Antibody variants against translation initiation factor IF-3

The target is translation initiation factor IF-3 from Lactobacillales, possibly a single domain of it. The site consists mainly of strands and loops, with a mix of hydrophobic, polar and charged side chains.

Target sequence: MFSRKNNEGVKTIAKKDLFINNEIRVREVRLIGLDGEQLGIKPLAQAQAIADDANVDLVLIQPQATPPVARIMDYGKFKFEYQKKQKNNVRSKALLPLKKSV

Starting antibody Fv: VH: QVQLVQSGAEVKKPGASVKVSCKASGYTFTDYGINWMRQAPGQGLEWMGTISGYSGETKYADKFQGRVTFTLDTSISTAYMELSRLRSDDTAVYYCARDGKYGWALGYWGQGTLVTVSS VL: DVVMTQSPLSLPVTLGQPASISCRSSQSLLDIIGESQLHWYLQKPGQSPQLLIYKASNRASGVPDRFSGSGSGTDFTLKISRVEAEDVGVYYCMQTVEDPYTFGQGTKLEIK

Co-folded model of the target and the binder:
Amino acid sequence: MFSRKNNEGVKTIAKKDLFINNEIRVREVRLIGLDGEQLGIKPLAQAQAIADDANVDLVLIQPQATPPVARIMDYGKFKFEYQKKQKNNVRSKALLPLKKSV
Amino acid sequence: QVQLVQSGAEVKKPGASVKVSCKASGYTFTDYGINWMRQAPGQGLEWMGTISGYSGETKYADKFQGRVTFTLDTSISTAYMELSRLRSDDTAVYYCARDGKYGWALGYWGQGTLVTVSS
Amino acid sequence: DVVMTQSPLSLPVTLGQPASISCRSSQSLLDIIGESQLHWYLQKPGQSPQLLIYKASNRASGVPDRFSGSGSGTDFTLKISRVEAEDVGVYYCMQTVEDPYTFGQGTKLEIK
Repeated sequence: MFSRKNNEGVKTIAKKDLFINNEIRVREVRLIGLDGEQLGIKPLAQAQAIADDANVDLVLIQPQATPPVARIMDYGKFKFEYQKKQKNNVRSKALLPLKKSV
Repeated sequence: QVQLVQSGAEVKKPGASVKVSCKASGYTFTDYGINWMRQAPGQGLEWMGTISGYSGETKYADKFQGRVTFTLDTSISTAYMELSRLRSDDTAVYYCARDGKYGWALGYWGQGTLVTVSS
Repeated sequence: DVVMTQSPLSLPVTLGQPASISCRSSQSLLDIIGESQLHWYLQKPGQSPQLLIYKASNRASGVPDRFSGSGSGTDFTLKISRVEAEDVGVYYCMQTVEDPYTFGQGTKLEIK
């Protein structure tokens, strides 16, 4: 009989989203702009202001880095595209890299 | 343009400390981090850690935690690496490099500083 | 720690011929936005490393187009279409997906 990893008829999706906007608790970030360009190290308030001015989100994409890395992007669009890829690929229940609670 | 100039070679005894400087020019010093690497003779490269040019926040590789200290003097655009309780296997060329422009790739390197630890 | 494994470790090449260097990582180097955090450096004799390729396939400023990088995830290749005398040195791959940043062992390219 198959192991537990083959018995899941229910999709096991990562339960935690990336931290965005006011969920971000770091003092500074390495900031990646809309076009993927490196904008340098910014204090959090300045990074959030840049995202707000562009009418998109500030998204923490590498929280374990020093400094943590954030990107300016439309998070809703990113989540939709990521979930769409997961539906197309899932039979082995691959997990999205997720941020652990601290 | 972007340039990182390191201090000269050092000869040290076991148990001593060494402090290597890395003077930056050609960019806004506080916008980028400085990373430190070393390379023992005939060996590969080893990352020692990083310091934020903005905040001075540091991350040290576990191997060096407790023996290495990174500092900045932003008034002269200079980063420092100090390694204490030197051993003969700390003999290496030490490099500073700037991150940021090419993602996390280290695009700009200092010329290296040879530190020789011998009795 | 992410282990980076290069092959070959020694690469003698005839001038004008192609060369290919492999780098394999112990885990995926894809970041959350789908870019591989894998970079290639050349360390010429007596010099500091210099960046050749960043994020698997992008040439750094000033790098000749005979250098190209490919691969994604865990398997990466650096190619030199026609080796020149100034290409002699040790080639390193490096990952920046997680701390500590780690390098491959190096591939020594030399003219035979």

Binder residues are marked HC (heavy chain) or LC (light chain), unmarked residues are the target's, and numbering runs sequentially along each chain. All structures and changes in binding are computed, not measured. The starting antibody is the first lead.

Problem: HC Lys59 rests against target Thr66. Is the HC K59Y design predicted to bind better than the current lead?

Solution: No, it is a far poorer predicted binder. No reliable pose emerges, so contacts cannot explain the loss, though a rigid ring may fit less easily than flexible lysine.

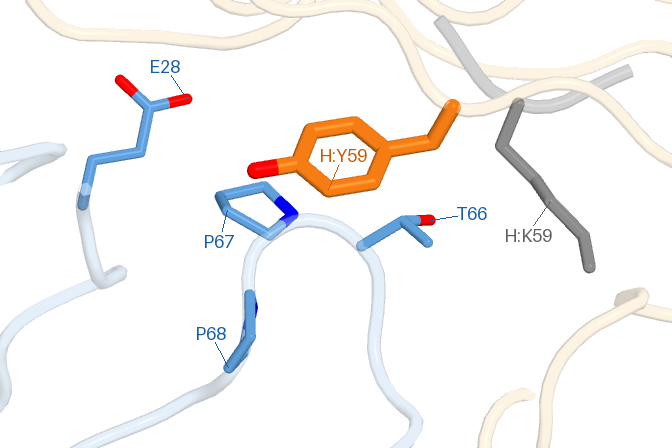
HC K59Y near target Glu28, Thr66 and Pro67, with the old side chain gray, the new one orange and target residues blue. Here and below, any dashes link polar atoms that lie close in one sampled model; the text counts only contacts that most of the models share.

Problem: LC Ile32 contacts Leu18 and Ile61, while LC Asp99 grazes Gln64 and Thr66. Does LC I32G + LC D99G tend to improve or spoil binding?

Solution: It greatly improves predicted binding and becomes the current lead. LC Gly32 and LC Gly99 form backbone-to-backbone hydrogen bonds with Ile61 and Gln64, respectively. Removing the side chains may let the loops approach more closely, but neither substitution can be credited alone.

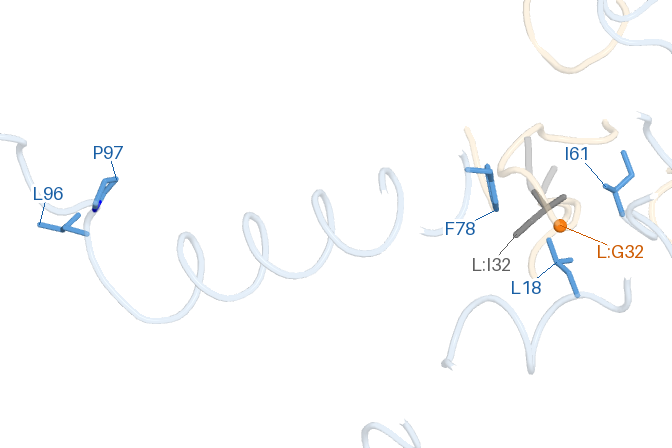
LC I32G with target Leu18, Ile61 and Phe78.

Problem: LC Ile33 lies against Ile61, Met73 and Phe78. How does LC I33F alter recognition of the target?

Solution: Predicted recognition is essentially unchanged, and the lead stays. The ring keeps those contacts and reaches Arg71, suggesting that this patch accepts either hydrophobic side chain.

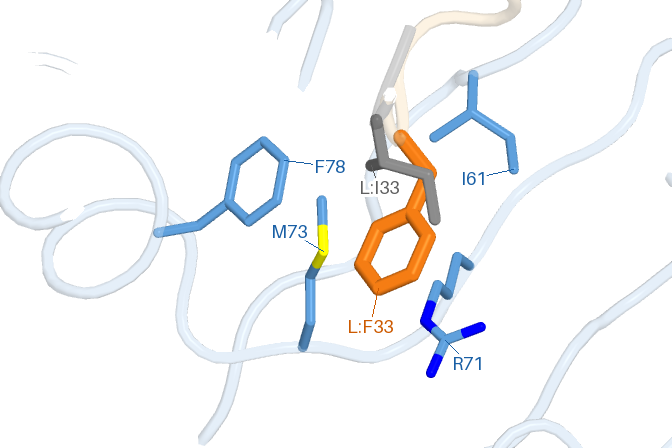
LC I33F with target Ile61, Arg71, Met73 and Phe78.

Problem: LC Gly99 hydrogen-bonds to the backbone of Gln64, and LC Tyr101 to that of Thr66. Does LC G99T + LC Y101N push affinity up or down?

Solution: Neither, by prediction, so the lead stands. LC Asn101 makes no lasting contact, but LC Thr99 keeps the Gln64 bond and adds hydrogen bonds to Thr66. Threonine may be making up for the missing tyrosine.

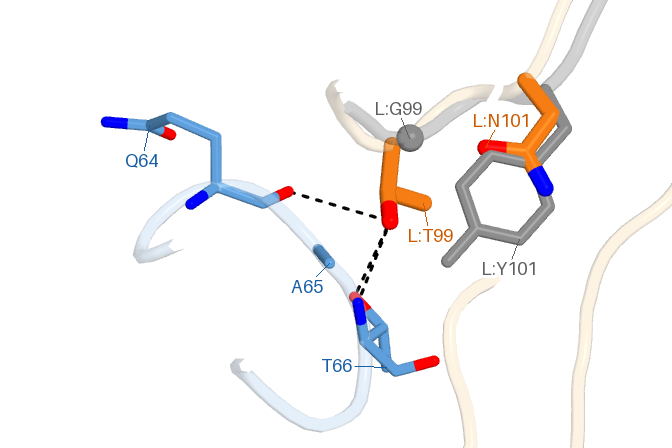
LC G99T + LC Y101N with target Gln64, Ala65 and Thr66.

Problem: HC Ser52 hydrogen-bonds to Glu28. Does HC S52N improve affinity?

Solution: No, predicted affinity drops. Asparagine keeps the bond and also touches Ile41, so the contacts show no clear cause. The smaller serine may simply fit better.

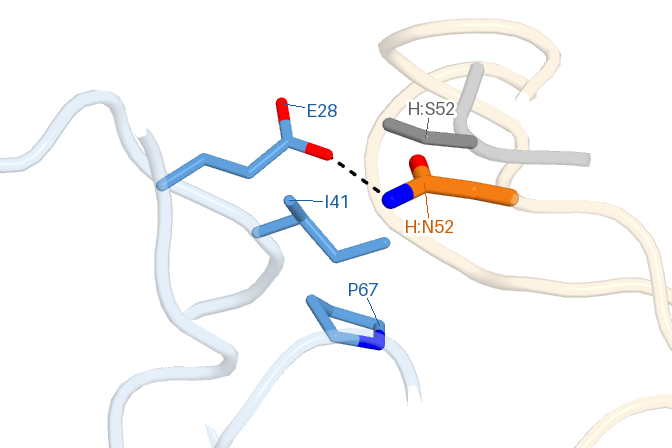
HC S52N with target Glu28, Ile41 and Pro67.

Problem: HC Gly53 brushes Ile41, and LC Asp31 sits against Gln62. After HC G53L + LC D31L, how well does the antibody bind?

Solution: It is expected to bind far less well, and no dependable pose is found. Leucine might crowd the heavy-chain loop or suit the polar Gln62 poorly, but these effects cannot be separated.

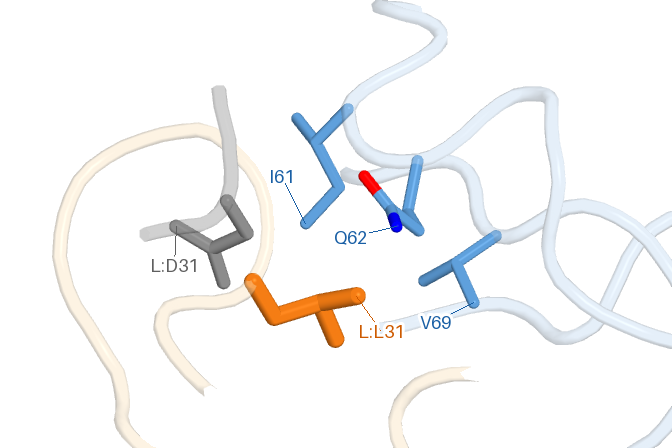
LC D31L with target Ile61, Gln62 and Val69.

Problem: HC Ser52 bonds to Glu28, and LC Gly32 to the Ile61 backbone. Is HC S52R + LC G32R a better binder than the current lead?

Solution: No, it is predicted to be much poorer. Its placement is uncertain, so no new contacts can be assigned. Long, charged side chains may be hard to accommodate where small residues approached closely.

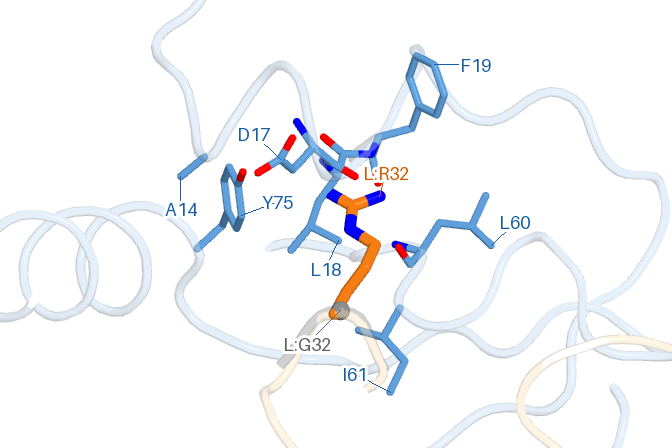
LC G32R laid onto the earlier design's pose, near target Asp17, Leu18 and Ile61.

Problem: LC Val97 makes a backbone hydrogen bond to Gln62, and LC Glu98 leans on Gln64. Does LC V97Y + LC E98Q tend to help or harm binding?

Solution: It helps predicted binding, and both substitutions enter the lead. LC Tyr97 retains the backbone bond, lies against Gln62 and hydrogen-bonds to Gln64, while LC Gln98 still touches Gln64. The added contacts, the removal of a charge, or both could be responsible.

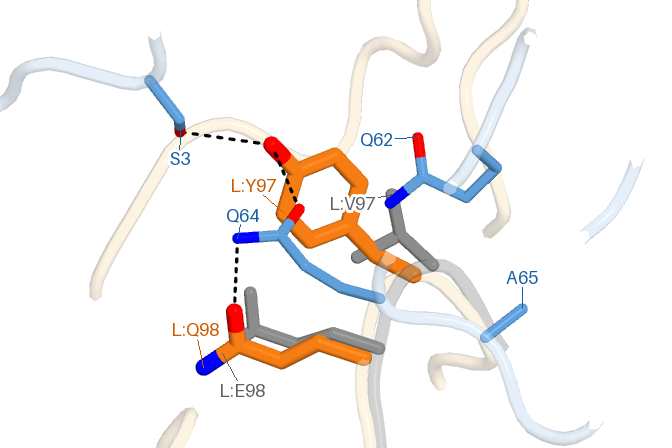
LC V97Y + LC E98Q with target Gln62, Gln64 and Ala65.

Problem: LC Gly32 pairs with the Ile61 backbone, and LC Tyr97 engages Gln62 and Gln64. How does LC G32R + LC Y97V alter recognition?

Solution: Modelled recognition worsens sharply. Arginine keeps the Ile61 bond and adds contacts with Lys16, Leu18 and Pro63, while valine retains only the backbone bond to Gln62. Lost packing or strain around the arginine may outweigh the extra contacts.

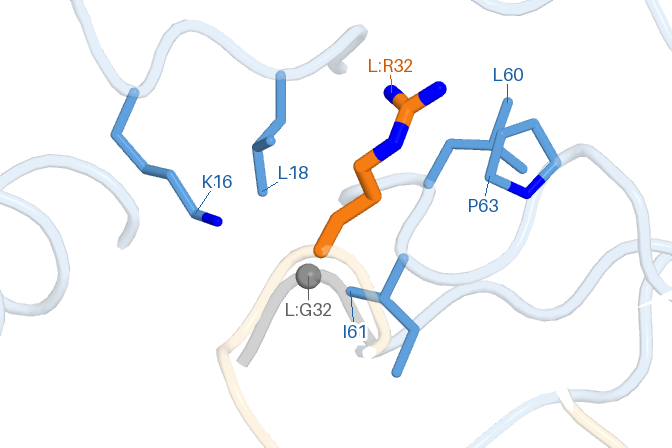
LC G32R with target Lys16, Leu18, Ile61 and Pro63.

Problem: LC Tyr101 hydrogen-bonds to both the backbone and side chain of Thr66. Does LC Y101K move affinity up or down?

Solution: Predicted affinity goes far down. Lysine finds no stable partner, and HC Trp104 loses its packing against Ile61 and Gln62. The tyrosine probably anchors this target loop, and here nothing replaces its bonds to Thr66.

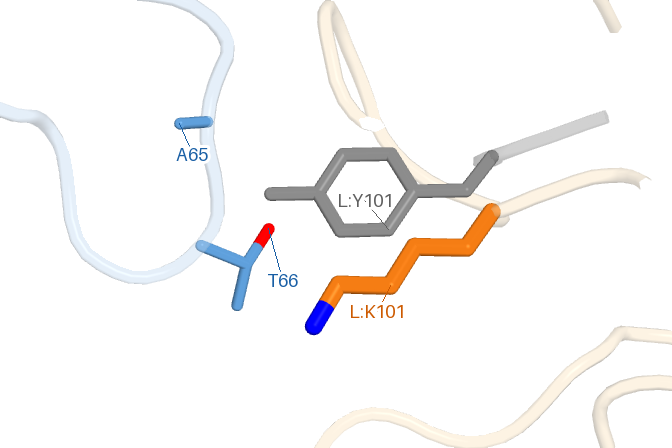
LC Y101K with target Ala65 and Thr66.

Problem: HC Glu57 lies near the similarly charged Glu28, and LC Asp31 contacts Gln62. Does HC E57Y + LC D31M improve affinity?

Solution: No, computed affinity falls steeply despite removal of an apparent repulsion, and there is no trustworthy pose. Both designs replacing LC Asp31 fare badly, hinting that it matters, although each carries another substitution.

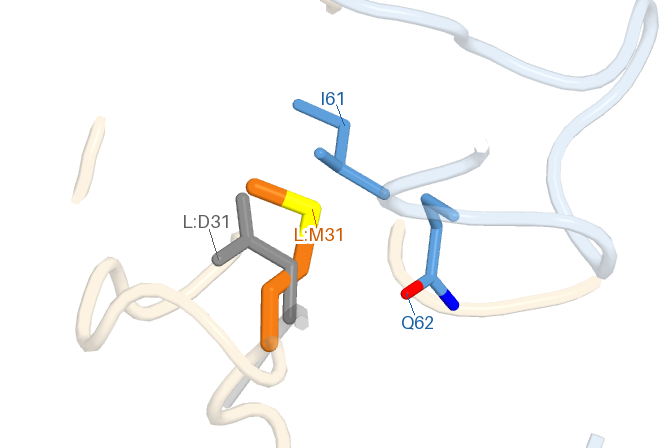
LC D31M laid onto the earlier design's pose, with target Ile61 and Gln62.

Problem: LC Tyr97 contacts Gln62 and hydrogen-bonds to Gln64. After LC Y97L, how well does the antibody bind?

Solution: It is predicted to bind about as well as before, and the lead keeps tyrosine. Leucine preserves the packing and backbone bond at Gln62 but loses the Gln64 bond. That bond may be dispensable, or offset by new bonds from HC Trp104 and LC Gln37 to Gln62.

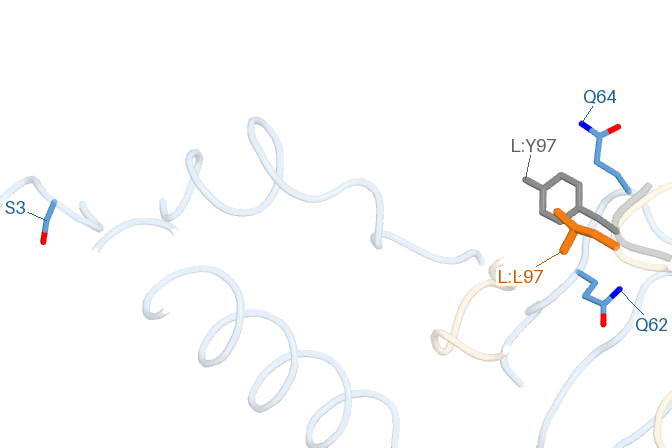
LC Y97L with target Ser3, Gln62 and Gln64.

Problem: HC Gly100 only skims Arg30 and Gln38. Is HC G100I a better binder than the current lead?

Solution: Yes, it is the better predicted binder and takes over as lead. Its backbone hydrogen-bonds to Gln38, HC Asp99 gains a bond to the same residue, and HC Lys101 forms a salt bridge with Glu37. The branched side chain may act indirectly, by favoring a useful loop shape.

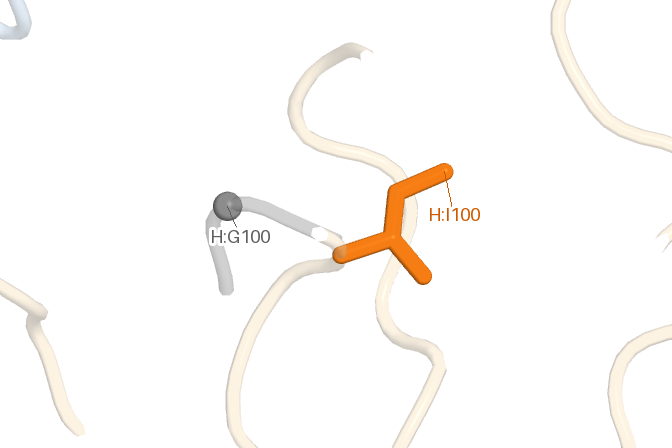
HC G100I, with the old binder laid onto the new pose.

Problem: LC Ser28 has no persistent target contact, and LC Gln98 rests on Gln64. Does LC S28F + LC Q98Y tend to improve or spoil binding?

Solution: It tends to spoil predicted binding. Phenylalanine scarcely reaches Lys11, and tyrosine keeps the Gln64 contact. The rings seem to add bulk for little return, though the contacts do not explain the decline.

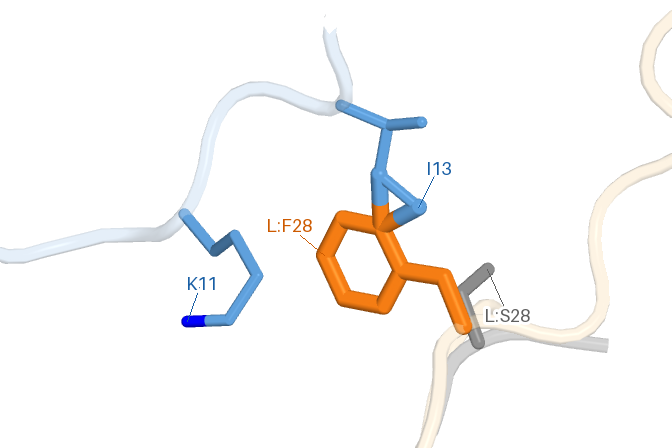
LC S28F with target Lys11 and Ile13.

Problem: LC Ser28 still lacks a steady target partner in the current lead. How does LC S28Q alter recognition?

Solution: Predicted recognition is about the same, so serine stays. Glutamine also makes no lasting contact, suggesting that this position lies outside the working interface.

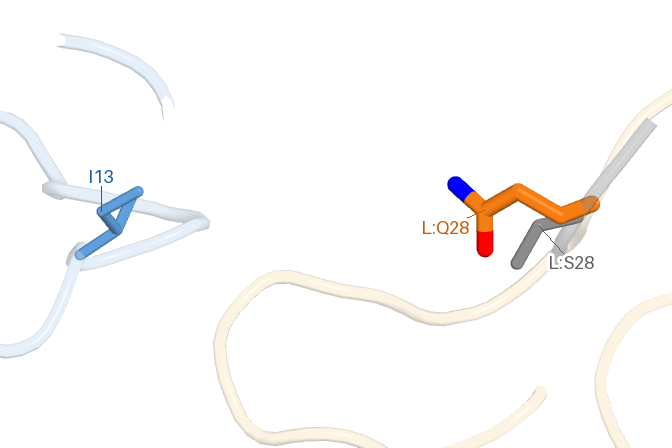
LC S28Q with target Ile13.

Problem: HC Ser52 bonds to Glu28, and HC Tyr54 lies over Ile41 and Pro43. Does HC S52F + HC Y54A push affinity up or down?

Solution: Down, in the prediction. Phenylalanine touches Ile41, Thr66 and Pro67 but gives up the hydrogen bond, while alanine merely grazes Glu28. The new ring apparently cannot repay the combined loss of that bond and the tyrosine's packing.

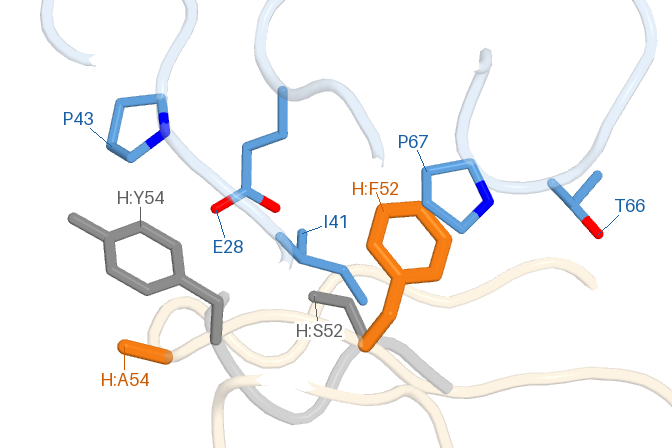
HC S52F + HC Y54A with target Glu28, Ile41, Pro43, Thr66 and Pro67.

Problem: HC Asp31 touches Gly40 and pairs with the Ile41 backbone, while LC Tyr101 bonds to Thr66. Does HC D31L + LC Y101R improve affinity?

Solution: No, predicted affinity drops greatly. Both positions lose their hydrogen bonds: leucine only brushes Gly40, Ile41 and Lys42, and arginine sits near the positive Arg30. Lost bonds and charge repulsion may both contribute.

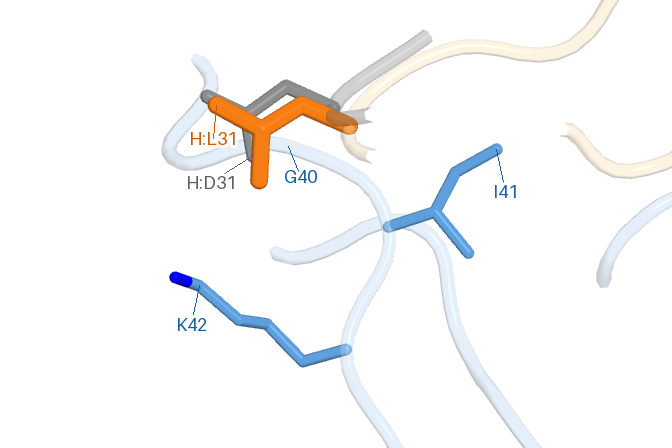
HC D31L with target Gly40, Ile41 and Lys42.

The best design overall carries HC G100I + LC I32G + LC V97Y + LC E98Q + LC D99G. It is predicted to bind far better than the start, with a confidently modelled interface.

Final sequence: VH: QVQLVQSGAEVKKPGASVKVSCKASGYTFTDYGINWMRQAPGQGLEWMGTISGYSGETKYADKFQGRVTFTLDTSISTAYMELSRLRSDDTAVYYCARDIKYGWALGYWGQGTLVTVSS VL: DVVMTQSPLSLPVTLGQPASISCRSSQSLLDGIGESQLHWYLQKPGQSPQLLIYKASNRASGVPDRFSGSGSGTDFTLKISRVEAEDVGVYYCMQTYQGPYTFGQGTKLEIK

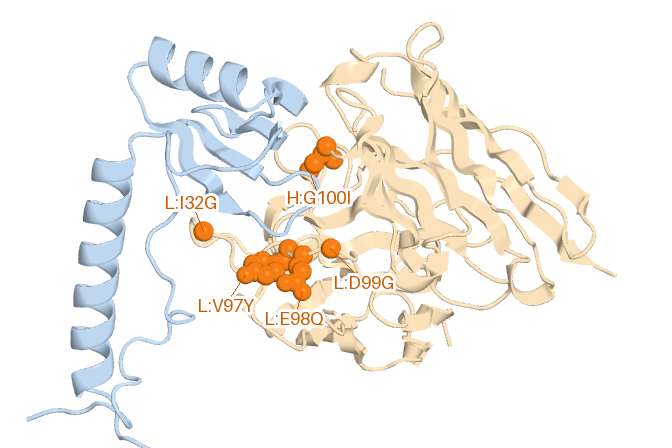
The final complex, with the target pale blue, the binder pale orange and side chains that differ from the start as orange spheres.

The predictions favor a binder that hydrogen-bonds to the target's backbone at Gln38, Ile41, Ile61 and Gln64. In the light chain, they favor glycines at LC 32 and LC 99, introduced together, a hydrophobic isoleucine or phenylalanine at LC 33, and tyrosine or leucine at LC 97 against Gln62, alongside LC Gln98. Thr66 appears to need a hydrogen-bond partner, supplied by LC Tyr101 or possibly by threonine at LC 99.

In the heavy chain, they favor isoleucine at HC 100, a small serine at HC 52 facing Glu28, and lysine over tyrosine at HC 59. The modelled interface also rests on aromatic packing by HC Tyr54 and HC Trp104, and on salt bridges from HC Asp99 to Arg30 and HC Lys101 to Glu37. The predictions discourage positive charge at LC 101 and larger residues at HC 52. On the evidence of paired substitutions only, they also caution against arginine at LC 32 and hydrophobic replacements for LC Asp31 or HC Asp31.